A tyrosine perches in a loop beside a stretch of beta strands on our target, a VOC domain-containing protein from Actinomycetota. The binder facing this surface is a 118-residue nanobody.

Target sequence: MTVQHVLAVVPVSDLENAREWYSRLFDRDPDNNPMPTLVEWQVLAGAWVQVFVDPERAGYAQVNLAVDDLDAAVADVAGRGVEVGETADANKGVRLAPIADPDGNVITLIGGFRPVYDEGR

Starting nanobody: QVQLVESGGGLVQPGGSLRLSCAASGFDFKFYVMNWYRQVPGQGLEWVTSIALAGRTRYADSVKGRFTVSRDNPKSTVSLQMNSLKPEDTGVYYCMAGLAGYYSIKHWGQGTQVTVSS

Folding the sequences together gives this model.
Amino acid sequence: MTVQHVLAVVPVSDLENAREWYSRLFDRDPDNNPMPTLVEWQVLAGAWVQVFVDPERAGYAQVNLAVDDLDAAVADVAGRGVEVGETADANKGVRLAPIADPDGNVITLIGGFRPVYDEGR
Amino acid sequence: QVQLVESGGGLVQPGGSLRLSCAASGFDFKFYVMNWYRQVPGQGLEWVTSIALAGRTRYADSVKGRFTVSRDNPKSTVSLQMNSLKPEDTGVYYCMAGLAGYYSIKHWGQGTQVTVSS
């Protein structure tokens, strides 16, 4: 099996409401609209967030976005009118800033994420 | 300072009802999944119910149809309506707040006693 892309599916109840909200979160229009019920953003090479109409599952997704500078990212997102929750300290210097979309899907901005963690650090 | 304070416990006869409340302060309540757990005598800590940020609920099989969880984000409270109570529902009920994403961040209340006895 050779994986070429990872796509996170975020189920929503209303496409246009979610499209407008996620365009503010990502500060740009969707990169693709492959179906009438689906818009998507490429958040990095080989990785996508798909916003897809599924009212039965709306609000169940949790997506973590690791960023270089959490404080700057929170300020940027808040400045675009997206409410960001209080930053919380997690284990090993990781910091979490939670965001809820209109359906209650959770997008968490993560600061201090590392692909390898030293023991006890 | 973070605080979760449960109330509404007491003594009730089988078939009766109680409503528990949990008042939260010191953290950004609307971004936390709220939970009820119970410590039943002779058993370990048991998950009872959860209510997510947008109000979706989950219940343990043993309480489905009898218990209803709700939250009031403006008042920073979560409530548990317990109907058709049975002796096996006896225990100390705890409110717990978990931050979505990394569940290593949890806040616990001190508990409220529920006793179901004739």

Every structure and outcome here is a computational prediction, untested by experiment. Numbering runs sequentially along each chain, without an antibody scheme. Each candidate is built from and compared with the best design so far, the incumbent.

At the start, the binder's CDR1 loop lies against target Glu83 through Glu86, CDR2 reaches that tyrosine, Tyr60, and CDR3 covers target Leu96.

## Positions 31, 100, 103 and 104

Is F31G/A100V/Y103M/S104G positive, negative or neutral for affinity? Strongly negative, the prediction says. Binder Phe31 originally rests against target Glu83, Val84, Gly85, Pro98 and Ile99, and binder Ala100 against target Val106. The candidate cannot be placed reliably. Losing the phenyl ring is a plausible cause, though the other edits may contribute.

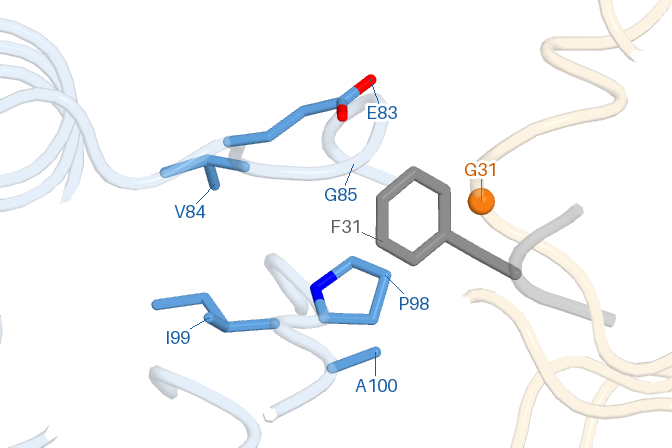
F31G beside target Glu83, Val84 and Pro98, with the old side chain gray, the new residue orange and the target blue. The close-ups each come from a single predicted structure, whose polar contacts are dashed; the discussion ignores those that don't recur across predictions.

## Histidine at 28

Does D28H increase binding, decrease it or leave it unchanged? Predicted binding decreases. Binder Asp28 hydrogen-bonds to the backbone of target Glu86, despite their like charges. Histidine removes the repulsion but yields no dependable pose, suggesting that the bond matters more.

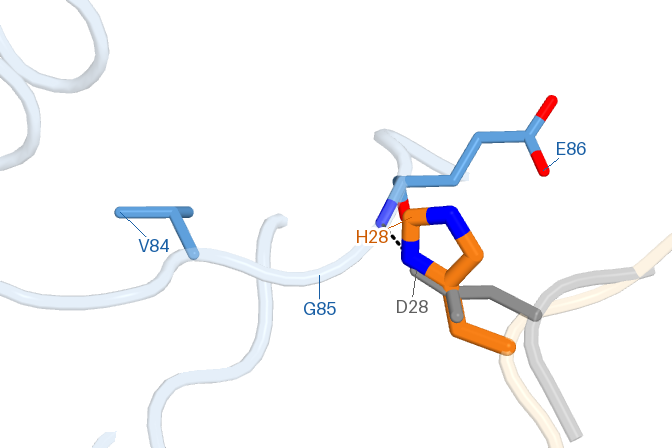
D28H near target Val84, Gly85 and Glu86.

## Asparagine at 52

Where does A52N land relative to the incumbent? Above it in the prediction, so the edit stays. Binder Ala52 has no lasting contact, whereas asparagine hydrogen-bonds to the backbone of target Gly59 and Asp103. Bridging these loops may steady CDR2, since binder Leu53 and Ala54 also gain contact with target Ala100 and Asp103, respectively.

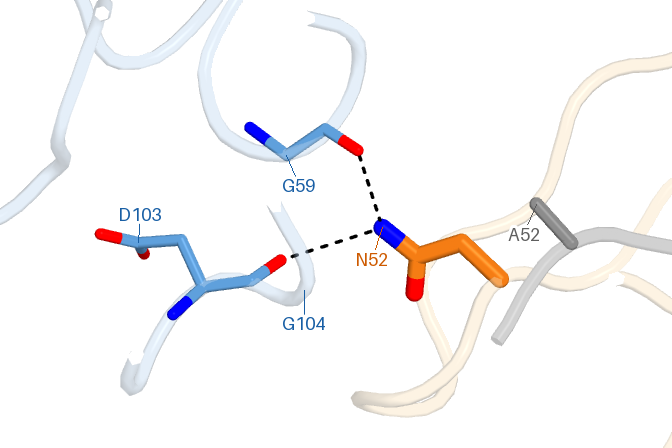
A52N with target Gly59, Asp103 and Gly104.

## Lysine at 105

Is I105K a gain, a loss or neither for affinity? Neither, as modelled, and the incumbent stands. Binder Ile105 only grazes target Ala88, Asp89 and Leu96. Lysine adds a hydrogen bond to the Asp89 backbone, perhaps offset by the cost of restraining a flexible side chain.

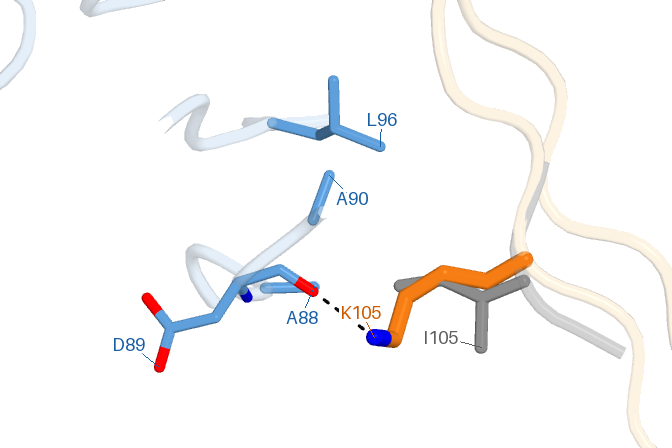
I105K beside target Ala88, Asp89 and Leu96.

## Positions 31, 54, 58 and 99

Does binding rise, fall or hold with F31R/A54H/R58Y/L99I? It is predicted to fall sharply. All four binder positions touch the target in the incumbent, with Phe31 and Leu99 sharing target Pro98. No convincing pose remains. Charged arginine may suit the phenylalanine's site poorly, but its effect is not isolated.

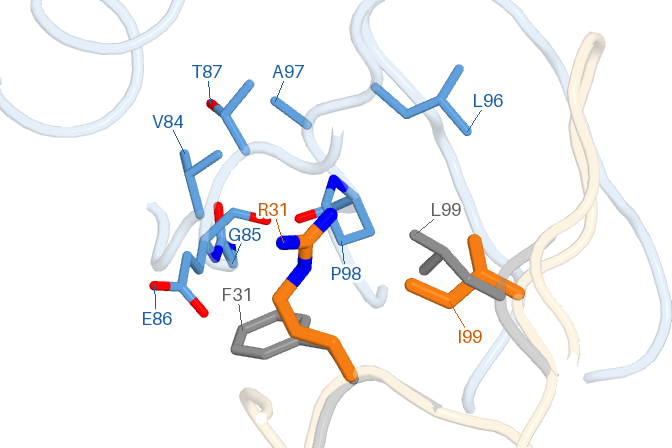
F31R/L99I laid onto the incumbent's pose, near target Val84, Leu96 and Pro98.

## Leucine at 28

How does D28L compare with the incumbent? It is computed to fall below it. Leucine still leans on target Glu86, but its hydrocarbon side chain cannot make aspartate's backbone hydrogen bond. As with histidine, shedding the negative charge seems a poor trade for that bond.

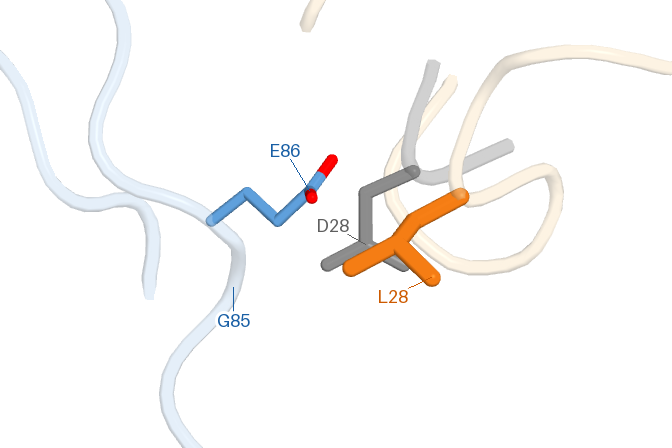
D28L next to target Gly85 and Glu86.

## Asparagine at 100

Is A100N positive, negative or neutral for affinity? Positive by prediction, and it is carried forward. Binder Ala100 simply touches target Val106, while asparagine hydrogen-bonds to target Asn64 and Thr108. Its amide appears to satisfy a polar spot among otherwise greasy strand residues.

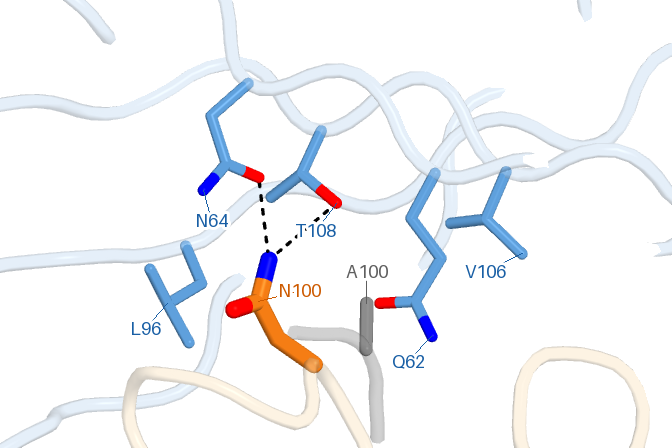
A100N with target Asn64, Val106 and Thr108.

## Positions 54, 56, 58 and 105

Does A54P/R56Y/R58Y/I105L strengthen binding, weaken it or do neither? Modelled binding weakens greatly. Tyrosine at binder position 56 keeps contact with target Ala58 and Tyr60 but forfeits arginine's salt bridge to Asp103. Binder Asn52 also loses its bonds to both target loops, so a disturbed CDR2 is a reasonable explanation.

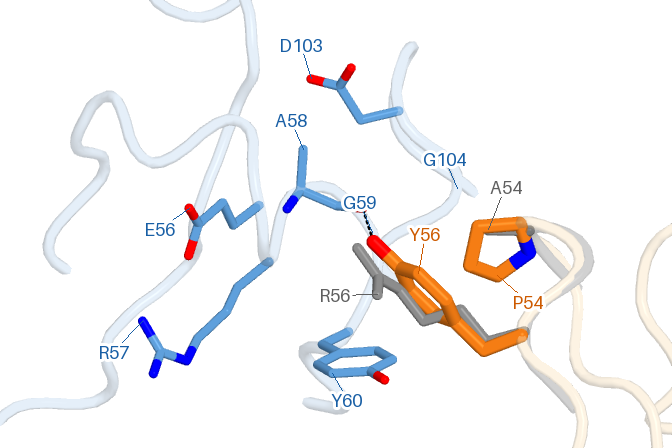
R56Y/A54P near target Ala58, Tyr60 and Asp103, with the old binder laid onto the new pose.

## Positions 57 and 103

Where does T57P/Y103F land? Above the incumbent, by prediction, and both edits stay. Proline gives up binder Thr57's backbone hydrogen bond to target Tyr60, but binder Asn52 gains such a bond. Phenylalanine retains the old tyrosine's contacts with target Ala90 and Val94, without those to Leu96 and Ile110. These exchanges do not clearly explain the gain.

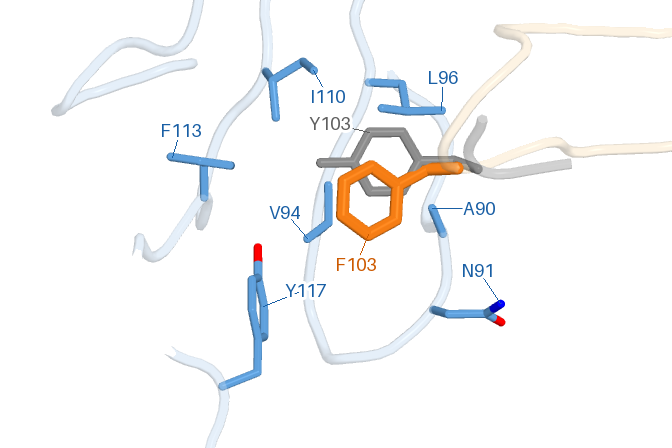
Y103F among target Ala90, Val94, Leu96 and Ile110.

## Positions 33, 56, 101 and 105

Is V33I/R56K/G101R/I105V good, bad or neutral for affinity? Good, as computed, making this the incumbent. Binder Lys56 trades arginine's salt bridge with target Asp103 for hydrogen bonds to the backbone of Pro55, Glu56 and Ala58, whose carbonyls should suit its ammonium group. Binder Val105 touches target Ala90 as well as Leu96, while binder Ile33 and Arg101 merely brush target Gln62. No single edit can claim the credit.

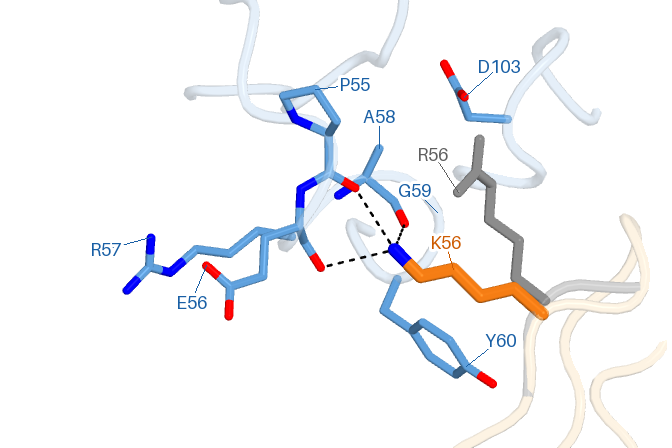
R56K with target Pro55, Glu56, Ala58 and Asp103.

## Positions 27, 31, 53 and 103

Does F27I/F31Y/L53R/F103V raise binding, lower it or leave it alone? Predicted binding drops steeply, with no trustworthy pose. Binder Leu53 normally covers target Ala100 and Val106, and binder Phe103 covers target Val94, Leu96 and Ile110. Adding charge at the first patch and removing bulk at the second could both hurt, as could the new hydroxyl at binder position 31.

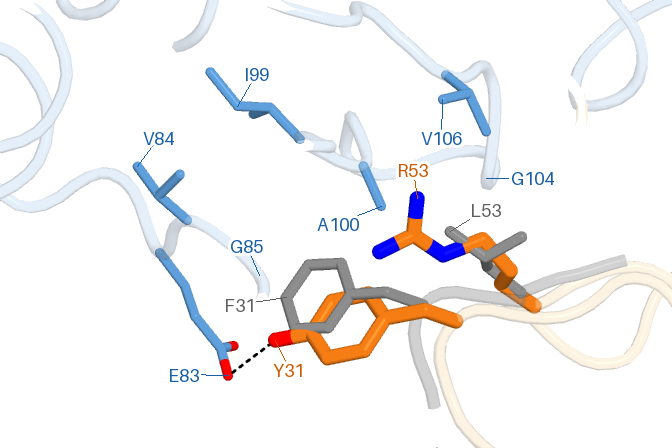
F31Y/L53R near target Val84, Ile99, Ala100 and Val106.

## Positions 54, 99, 104 and 106

Where does A54V/L99M/S104G/K106G stand against the incumbent? Ahead in the prediction, so it takes over. Binder Val54 extends alanine's contact with target Asp103 to Gly104, and binder Met99 keeps leucine's partners, target Leu96 and Pro98. Binder positions 104 and 106 make no persistent contact before or after. Their glycines may let CDR3 adjust, as binder Phe103 now reaches target Phe113.

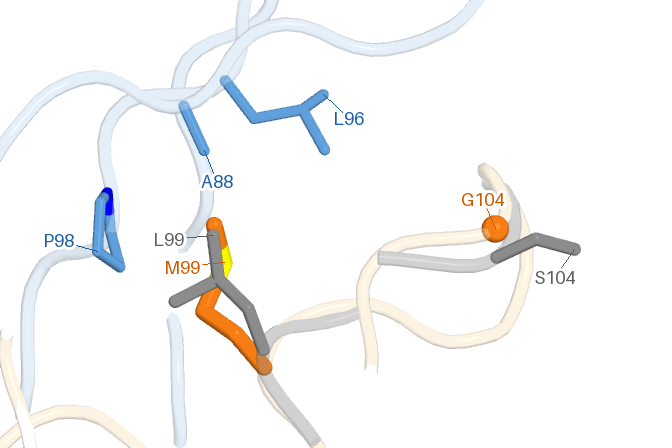
L99M/S104G with target Ala88, Leu96 and Pro98.

## Positions 27, 31, 54 and 57

Is F27N/F31H/V54H/P57M positive, negative or neutral for affinity? Heavily negative, as modelled. Polar histidines replace binder Phe31, which spans target Glu83 to Gly85 and Pro98 to Ala100, and binder Val54, which sits against target Asp103 and Gly104. Either might spoil the fit, but the pose is too uncertain to tell.

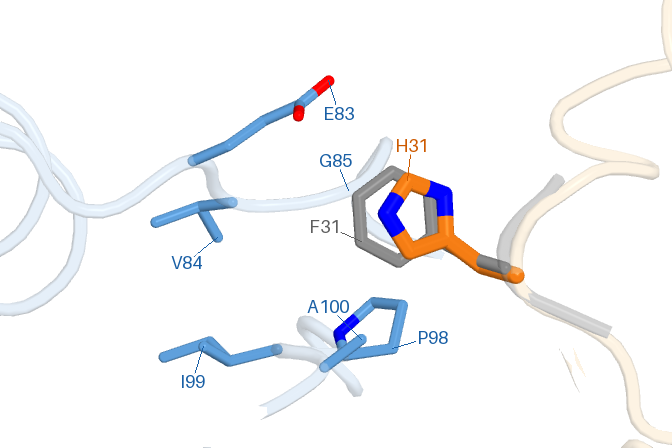
F31H among target Glu83, Val84, Pro98 and Ile99.

## Positions 28, 30, 51 and 103

Does binding grow, shrink or hold with D28H/K30H/I51P/F103M? It is expected to shrink drastically, and no reliable complex emerges. The edits remove binder Asp28's hydrogen bond, Lys30's salt bridge to target Glu83, and the ring of binder Phe103. D28H is already unfavorable alone, and proline may also strain CDR2.

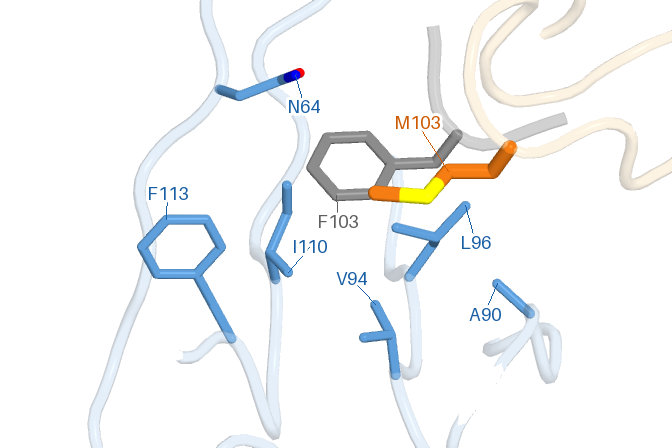
F103M beside target Val94, Leu96, Ile110 and Phe113.

## Positions 27, 28, 51 and 58

Where does F27L/D28S/I51T/R58E finish? Below the incumbent, by prediction. Binder Ser28 only skims target Glu86, again without aspartate's backbone bond. Binder Glu58 keeps arginine's contact with target Tyr60, but binder Ile33 and Asn52 lose theirs. Both regions may share the blame.

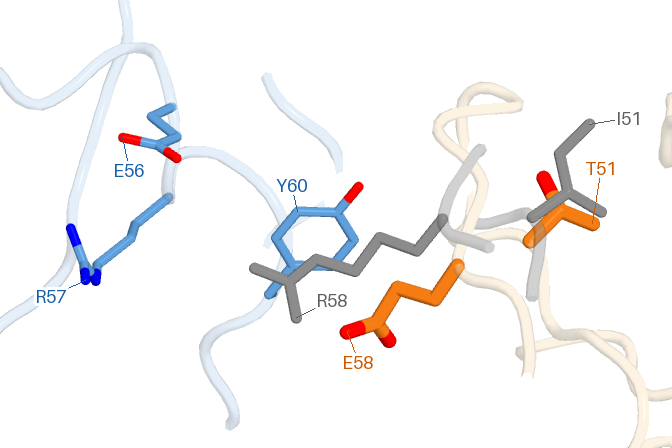
R58E/I51T near target Glu56, Arg57 and Tyr60.

## Positions 30, 52, 57 and 99

Is K30G/N52G/P57A/M99L a gain, a loss or neither for affinity? A large predicted loss. The glycines erase the salt bridge to target Glu83 and the hydrogen bonds to target Gly59 and Asp103, although the backbone link to Tyr60 survives. Binder Leu99 touches target Pro98 but misses Leu96. The deleted polar side chains look like the main cost.

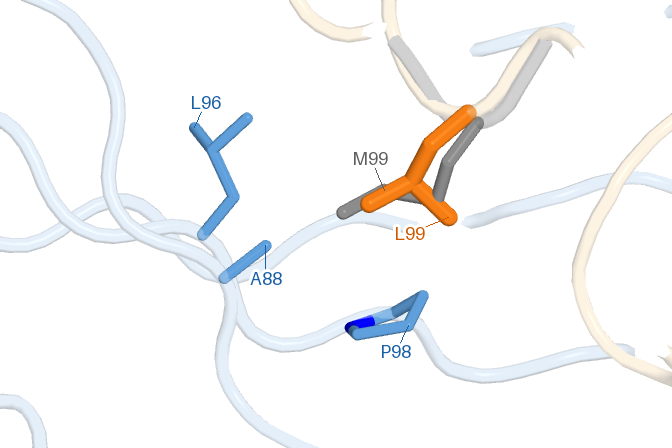
M99L with target Ala88, Leu96 and Pro98.

## Positions 30, 33, 103 and 105

Does K30N/I33Y/F103Y/V105L increase binding, decrease it or change nothing? Computed binding decreases markedly. Binder Tyr33 adds contacts with target Gly59, Gln62 and Val106. However, binder Asn30 loses the salt bridge to target Glu83, and binder Tyr103 no longer reaches target Phe113. The new contacts apparently cannot compensate.

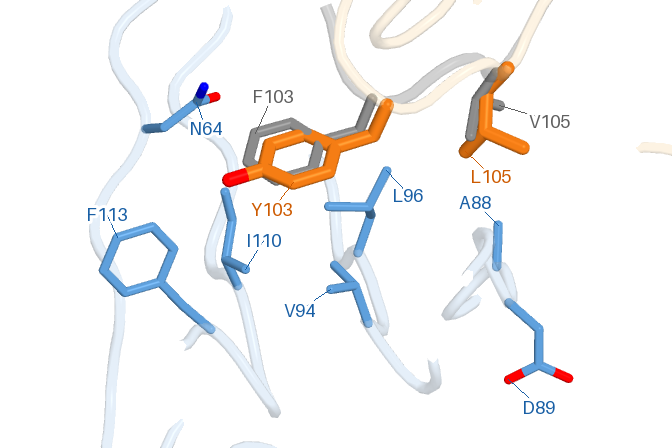
F103Y/V105L among target Val94, Leu96, Ile110 and Phe113.

## Positions 54, 56, 58 and 100

Where does V54H/K56I/R58W/N100H land relative to the incumbent? Far below it in the prediction, without a credible pose. Isoleucine cannot reproduce binder Lys56's side-chain hydrogen bonds, and histidine may fit target Asn64 and Thr108 less well than binder Asn100 does. Rings at binder positions 54 and 58 could add crowding.

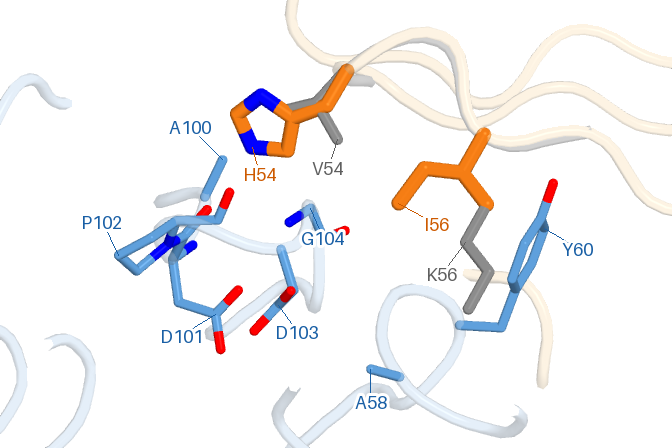
V54H/K56I laid onto the incumbent's pose, near target Ala58, Tyr60 and Asp103.

## What this target wants

The best design is the candidate that introduces A54V/L99M/S104G/K106G on top of A52N, A100N, T57P/Y103F and V33I/R56K/G101R/I105V. It is predicted to be far better than the start, with a confidently modelled interface.

Final nanobody: QVQLVESGGGLVQPGGSLRLSCAASGFDFKFYIMNWYRQVPGQGLEWVTSINLVGKPRYADSVKGRFTVSRDNPKSTVSLQMNSLKPEDTGVYYCMAGMNRYFGVGHWGQGTQVTVSS

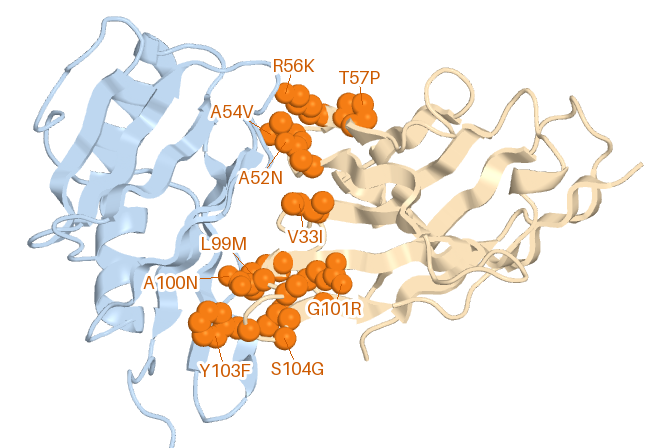
The final complex, with the target pale blue, the binder pale orange and side chains that differ from the start as orange spheres.

In the binder's CDR1, the predictions favor Phe31 against the target's Val84 and Pro98 patch, Asp28 bonding to the backbone of target Glu86, and a positive Lys30 facing target Glu83.

In CDR2, they favor hydrogen-bond donors, Asn52 and Lys56, for the target backbone near Tyr60, alongside the binder's nonpolar Leu53 and Val54. In CDR3, they favor an amide at 100 for target Asn64 and Thr108, with the binder's hydrophobic Met99, Phe103 and Val105 surrounding target Leu96.

The clearest thing to avoid is losing binder Asp28's hydrogen bond. Candidates that replace Phe31 or Lys30, or put histidine at 54, also fare consistently badly in the predictions, though always in the company of other edits.